Substitutions in a nanobody directed at ribonuclease HI

Target, ribonuclease HI from Acidobacteriota (possibly a single domain): MTGNELERVTLVCDGSSLKDPSGPGRRAAAVAILEFRGERKIIGRYLGSMTNQQAEIMAACLGLEALKEPCRVTVISDSEYLIRTMRGEYRQRANRELWRRLKRAAAPHQVTWTWTRGHAGHPLQEKCDRAARRIARAGRVDHDELQRILERDAAPSREGPSRG

Starting binder, a nanobody of 118 residues: QVQLVESGGGLVQAGGSLRLSCAASGSTFSSYSYGWYRQAPGKERELVAAIRRGGGSTYYADSVKGRFTISRDNAKNTVYLQMNSLKPEDTAVYYCAASRLPFFERYWGQGTQVTVSS

Backbone model:
């Protein structure tokens, strides 16, 4: 089976969109974590006023656009909207420019779109969710904070939901 | 820092063969994946072949599969591209590239010209 074995990369991504406490808009963020043979990279972006669905599309874009060569990519998201649309199960009725960007980002790669239930203990998904919420609340990216979230080894406990 | 120096390019008739070499220095050779890219005039640079760090698994673009073979010699810190059954459309500058991870920037060589005449 020599040839056509692209490097296998896992991309976990999540978006968040919160009400802006200072106005009528929203504070949205996208986060992607790339993993290859135990090595990881976290990417976050504050998106301003976007919906949850838009943030989830953007999170996949960020991760795929960061790849520097064609890869075999497993994209993992808790967004049925993202995953089922890219699998051809939903029609694209809104967000056409973002979907166009995502398709361009995915085109060089062999992509498998995989859904996972949110808050079900998947370590990288929970890191994406935490990071996205932090960026959305702050309205900016703190790169040192993202790296700290990525590098913590403590098992996700019931502490995540409490935020207390 | 990784430094890459390509050699072995030249002019060859269609149907012929060439072997490109990429000598790597400056870092642990075995910890990097290596790729050969090519860029023809007016076209984007494209991945032609790659060889993974460690296990030696390979990738080939469909346009070269069965004709080109990538290999590495860890003792000589050198990556090779054996190009057989060359076609005029293989004419390009060929670049060696090295990467530690698929999401970090690559190191590039200066390139070597391959010209395949009809």
């Amino acid at each position: 089976m020599t040839g056509n074995e692209l490097e296998r990369v896992t991309l976990v991504c999540d978006g968040s969109s919160l009400k802006d406490p200072s106005g009528p808009g929203r504070r949205a963020a996208a986060v992607a974590i790339l993993e290859f043979r135990g090595e990881r990279k976290i990417i976050g972006r504050y998106l301003g006023s976007m919906t949850n669905q838009q943030a989830e599309i953007m999170a996949a874009c960020l991760g795929l656009e960061a790849l520097k060569e064609p890869c075999r990519v497993t994209v993992i998201s808790d967004s049925e909207y993202l995953i089922r649309t890219m699998r051809g199960e939903y029609r694209q009725r809104a967000n056409r420019e973002l979907w166009r960007r995502l398709k361009r980002a995915a085109a060089p790669h062999q992509v498998t779109w995989t859904w996972t239930r949110g808050h079900a203990g998947h370590p990288l998904q929970e890191k994406c969710d935490r990071a996205a919420r932090r960026i959305a609340r702050a309205g900016r990216v703190d790169h040192d904070e993202l790296q700290r979230i990525l590098e913590r080894d403590a098992a996700p406990s019931r502490e995540g939901p409490s935020r207390g | 820092q990784v430094q890459l120096v390509e050699s072995g390019g030249g002019l060859v008739q269609a149907g012929g063969s060439l072997r490109l070499s990429c000598a790597a220095s400056g870092s642990t050779f075995s910890s990097y994946s290596y790729g050969w890219y090519r860029q023809a005039p007016g076209k984007e640079r494209e991945l032609v072949a790659a060889i993974r760090r460690g296990g030696g698994s390979t990738y080939y673009a469909d346009s070269v599969k069965g004709r080109f073979t990538i290999s590495r010699d860890n003792a000589k810190n050198t990556v090779y591209l054996q190009m057989n059954s060359l076609k005029p459309e293989d004419t390009a500058v060929y670049y060696c590239a090295a990467s530690r991870l698929p999401f970090f920037e690559r190191y590039w060589g200066q390139g070597t010209q391959v010209t395949v005449s009809s």

Residues were numbered sequentially along each chain, not by an antibody scheme. The site combined nonpolar target residues (V9, L34, F36, L67) with charged ones (E5, E7, E39, K41, K68, E69), spread over strands and neighbouring loops. The starting binder placed CDR2 against target E5 to E7 and laid CDR3 across the nonpolar patch. All structures were predicted, and each effect was derived by comparing computed interfaces rather than by measurement.

Our model estimated that L101V with F103V, both in CDR3, diminished binding. Binder L101 had rested on target F36 and E39, while F103 had lain against L34, E35, F36, K41 and L67 and hydrogen-bonded to K41 through its backbone. The variant had no reliable placement. Valine may have been too short to maintain this packing, but neither substitution was isolated, and the starting sequence remained the working design.

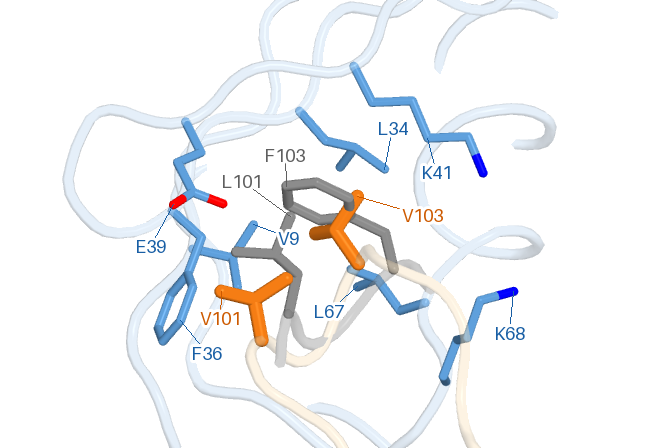
L101V and F103V near target L34, F36, E39 and K41, with old side chains in gray, new ones in orange and target residues in blue. Throughout, dashed lines are the polar contacts of just the one model drawn; some don't hold up in repeat predictions, and the text doesn't count them.

Following F104Y and R106D in CDR3, the complex showed impaired predicted binding. Binder F104 had packed against target K41, and R106 had lain along K68 and hydrogen-bonded to its backbone. Aspartate lacks the reach and hydrogen-bond donors of arginine, but with no dependable structure the loss could not be assigned to either substitution. Both were dropped.

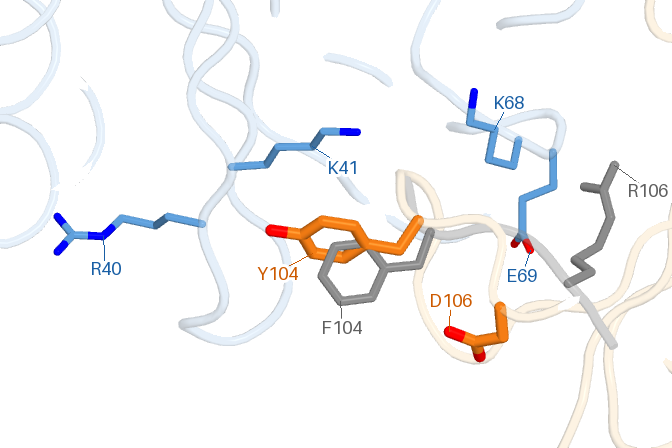
F104Y and R106D with target R40, K41, K68 and E69.

R106Y on its own was predicted to reduce affinity and was discarded. It replaced the flexible arginine beside target K68 with a rigid ring, and the model no longer settled on a binding mode. The ring may have been hard to accommodate there.

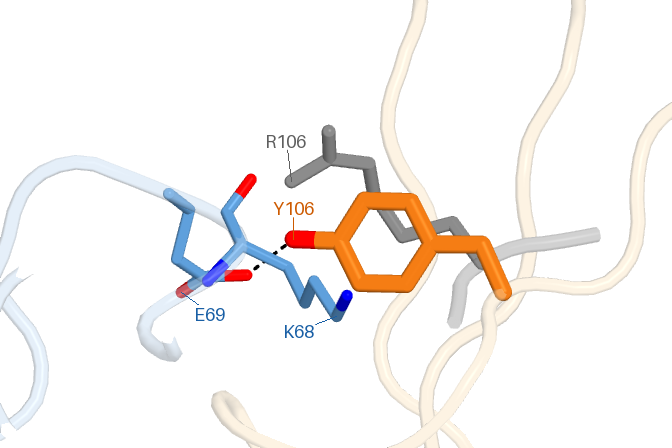
R106Y beside target K68 and E69.

According to the model, L101M with F103H likely diminished binding. The docking became uncertain, so nothing could be said of what replaced the original contacts around target F36. Histidine is more polar than phenylalanine and may have suited target L34 and L67 poorly, although the methionine could also have contributed. The pair was not kept.

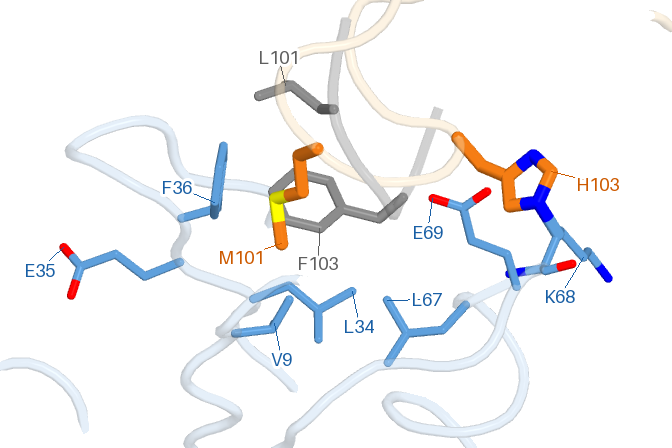
L101M and F103H among target V9, L34, F36 and L67.

With P102M in CDR3, the binder's predicted hold on the target was looser, and proline was retained. It had nestled among target V9, F36, E69 and C71, with a main-chain hydrogen bond to K68. The methionine variant could not be placed with confidence. Because proline restricts the backbone, its removal may have cost the loop its shape as well as a compact fit.

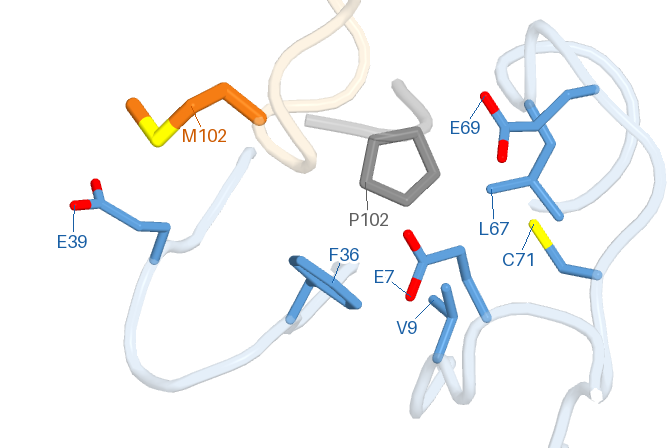
P102M laid onto the earlier design's pose, near target V9, F36, E69 and C71.

Our model estimated that P102L weakened binding, and it was set aside. Leucine offered a branched nonpolar group to the same target residues, yet gave no well-defined complex. Together with the methionine result, this suggested that the position depended on the small size or rigidity of proline, beyond its hydrophobicity.

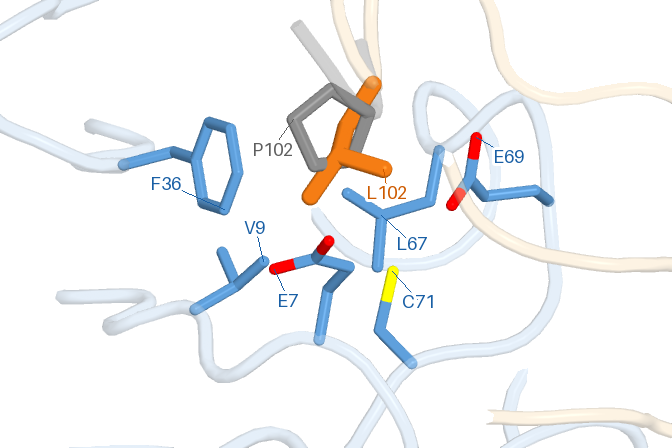
P102L near target V9, F36, L67 and C71.

Following L101N, the complex showed improved predicted binding. Leucine had only packed against target F36 and E39, whereas asparagine kept the F36 contact and formed a hydrogen bond to E39. An amide is similar in size to leucine but can donate to a carboxylate, which plausibly suited this boundary between nonpolar and charged surface. The variant became the working design.

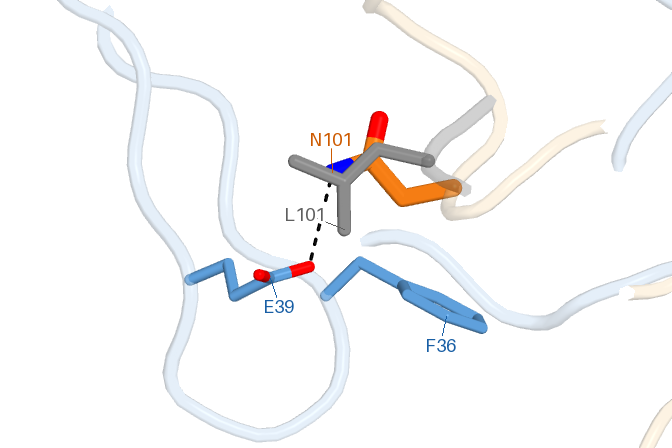
L101N beside target F36 and E39.

R106A was predicted to be roughly affinity-neutral and was not adopted. The hydrogen bond from binder R106 to the backbone of target K68 disappeared, and alanine made no consistent contact, while binder R52 gained packing on target E5. The arginine thus seemed dispensable in this background. The earlier results at this position may have owed more to the residues introduced than to its removal.

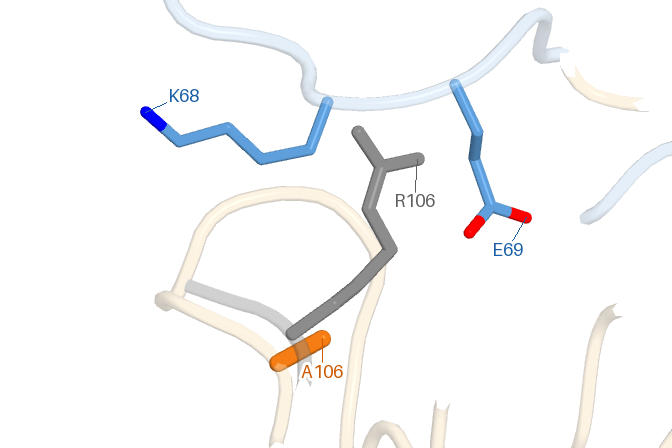
R106A beside target K68 and E69.

The model indicated that S33H, in CDR1, likely diminished binding by a large margin. Binder S33 had hydrogen-bonded to target E7, and with histidine there was no trustworthy arrangement of the chains. The ring was possibly too large for a space in which a small hydroxyl group had reached the carboxylate. Serine stayed.

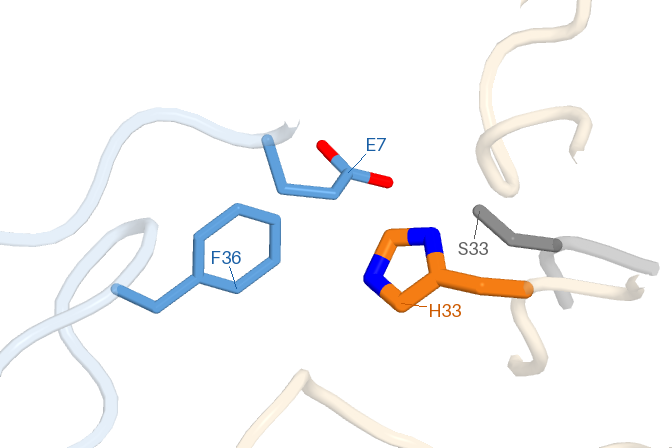
S33H near target E7 and F36.

With F103L, the predicted hold on the target was much tighter. Like phenylalanine, leucine packed against target V9, L34, E35, F36, R40 and K41 and made the backbone hydrogen bond to K41, but it left L67 and reached E39. The binder also shifted, bringing its framework residue L47 onto target P70 and P108 and its CDR2 residue A50 onto P70. A smaller, still nonpolar side chain may have allowed the nanobody to settle against more of the surface. This variant was carried forward as the working design.

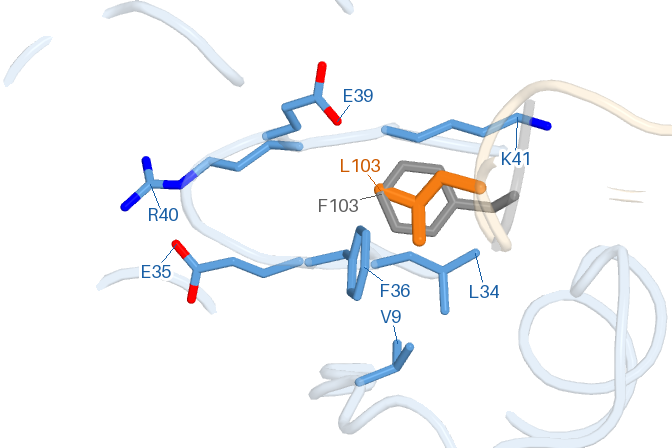
F103L among target V9, L34, F36, E39 and K41.

Our model estimated that R52S in CDR2, together with N101H in CDR3, boosted binding. Binder R52 had stretched over target N4, E5 and L6 and bonded to the E5 backbone; serine gave up that packing but hydrogen-bonded to E5. Histidine preserved the F36 contact and the E39 hydrogen bond of asparagine and added packing on E39. Elsewhere, binder S57 met target L6, while binder L47, P102 and F104 lost contact with target P70, C71 and E39, respectively. Both new side chains can donate hydrogen bonds to glutamate, but their contributions could not be separated. Both entered the working design.

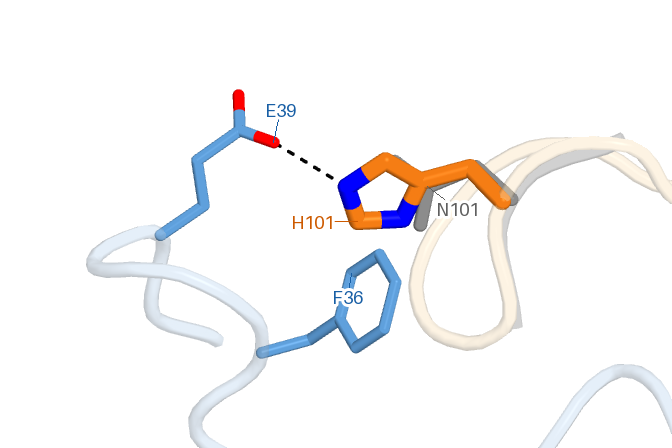
N101H beside target F36 and E39.

Following G54Y in CDR2 and L103Y in CDR3, the complex showed weaker predicted binding. Binder G54 had bonded to target E5 through its backbone, whereas Y54 only packed against it. Y103 kept the K41 hydrogen bond, exchanged packing on target R40 for L67, and added hydrogen bonds to the backbone of L34, F36 and E39. Binder S33, P102 and F104 gained contacts with target E69, C71 and E39, respectively, while H101 lost its packing on E39 and P102 that on E69. These mixed changes did not readily explain the result, although glycine may have been important to the CDR2 turn. Neither substitution was retained.

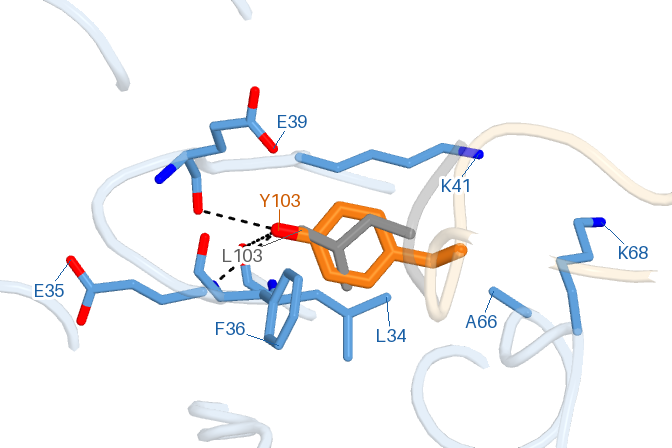
L103Y among target L34, E35, F36, E39 and K41.

The combination of H101L and L103K was predicted to reduce affinity sharply and was rejected. It removed the side chain that hydrogen-bonded to target E39 and put a charge where binder L103 had packed against target L34 and F36. No convincing complex emerged, and this variant alone could not apportion the loss.

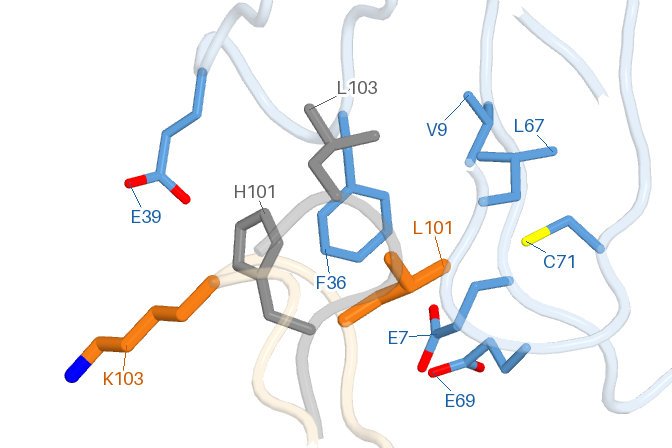
H101L and L103K laid onto the earlier design's pose, near target V9, F36, E39 and L67.

According to the model, Y59L in CDR2 likely diminished binding. The tyrosine had rested on target A107 and P108, but leucine only grazed P108, and binder S57 lost its contact with target L6. Aromatic rings pack well against proline, and leucine probably lacked the necessary reach and flat face. Tyrosine was kept.

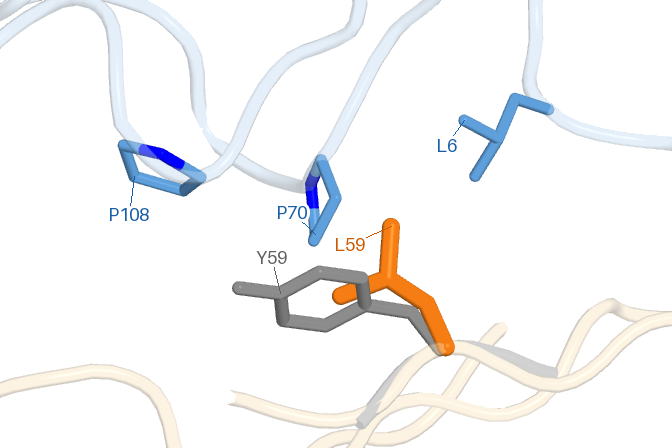
Y59L near target L6, P70 and P108, with the old binder laid onto the new pose.

With R53L, also in CDR2, the predicted hold was looser. Binder R53 had packed on target E7 and formed salt bridges with E7 and E69. Leucine made no lasting contact, and binder S57 again parted from target L6. The loss was consistent with this acidic patch favoring a long, positively charged partner, and arginine remained.

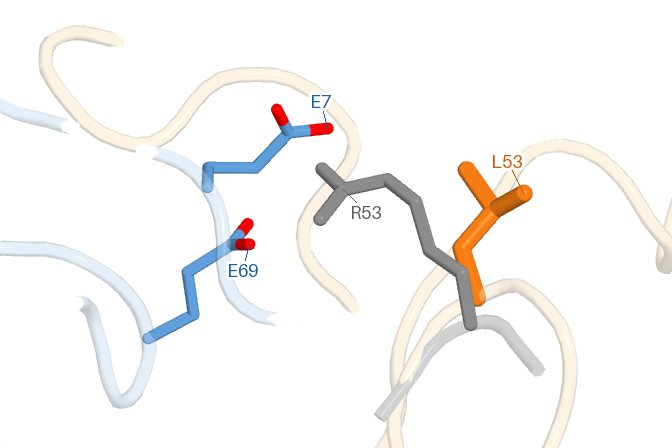
R53L beside target E7 and E69.

Our model estimated that S57T, in the same loop, left binding about the same. Serine and threonine both packed against target L6, so the extra methyl group appeared to be tolerated without adding anything useful. The working design was unchanged.

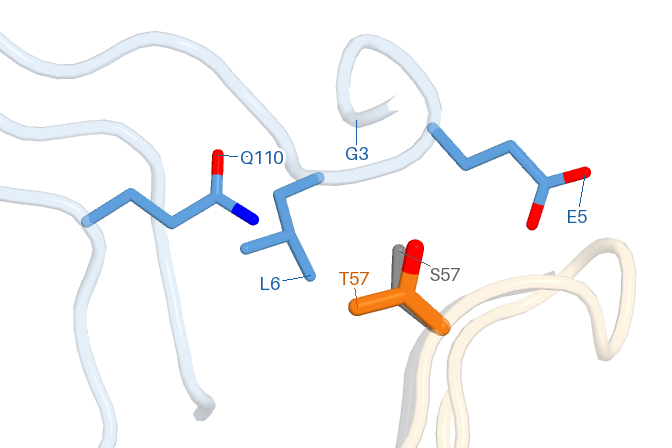
S57T near target G3, E5, L6 and Q110.

Following L103K alone, the complex showed severely impaired predicted binding, and leucine was retained. The packing of binder L103 against target L34, E35, F36, R40 and K41 gave way to an unresolved binding mode. Lysine would probably have buried a charge against nonpolar residues, close to the positive R40 and K41. This substitution was therefore sufficient to account for the result of its earlier pairing with H101L.

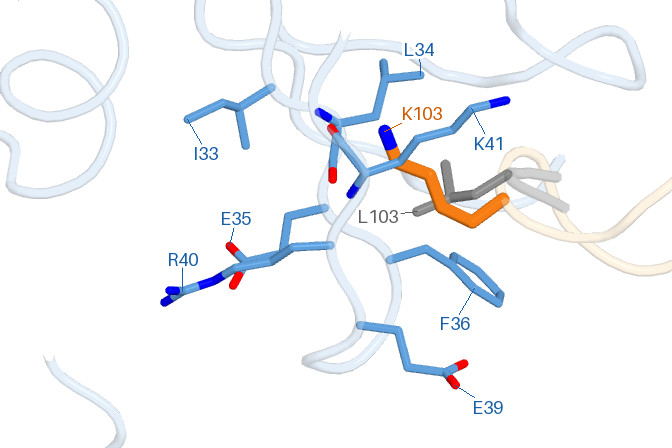
L103K laid onto the earlier design's pose, near target L34, F36, R40 and K41.

The best design differed from the start by R52S, L101H and F103L. It was predicted to bind far better, with a confidently modelled interface.

Final binder: QVQLVESGGGLVQAGGSLRLSCAASGSTFSSYSYGWYRQAPGKERELVAAISRGGGSTYYADSVKGRFTISRDNAKNTVYLQMNSLKPEDTAVYYCAASRHPLFERYWGQGTQVTVSS

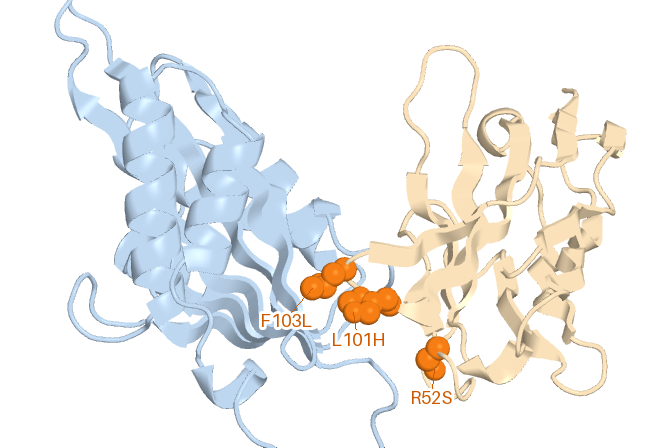
The whole final complex, with the target in pale blue, the binder in pale orange and the side chains that differ from the start as orange spheres.

Overall, the predictions favored a CDR3 fitted closely around target F36: a side chain at binder position 101 able to hydrogen-bond to target E39 (asparagine or histidine), proline at 102, and a medium-sized nonpolar residue at 103, where leucine outperformed phenylalanine. Backbone hydrogen bonds to target K68 and K41 accompanied this packing. Beyond CDR3, they favored a small hydroxyl residue at binder position 33, arginine at 53 for target E7 and E69, and an aromatic ring at 59 for target P108. Binder S52 and the backbone of G54 to G56 held target E5 in the best design, although those positions were not tested singly. Threonine at 57 and alanine at 106 were tolerated without predicted gain. The predictions argued against lysine at 103, larger replacements for P102 or S33, tyrosine at 106, and leucine in place of R53 or Y59.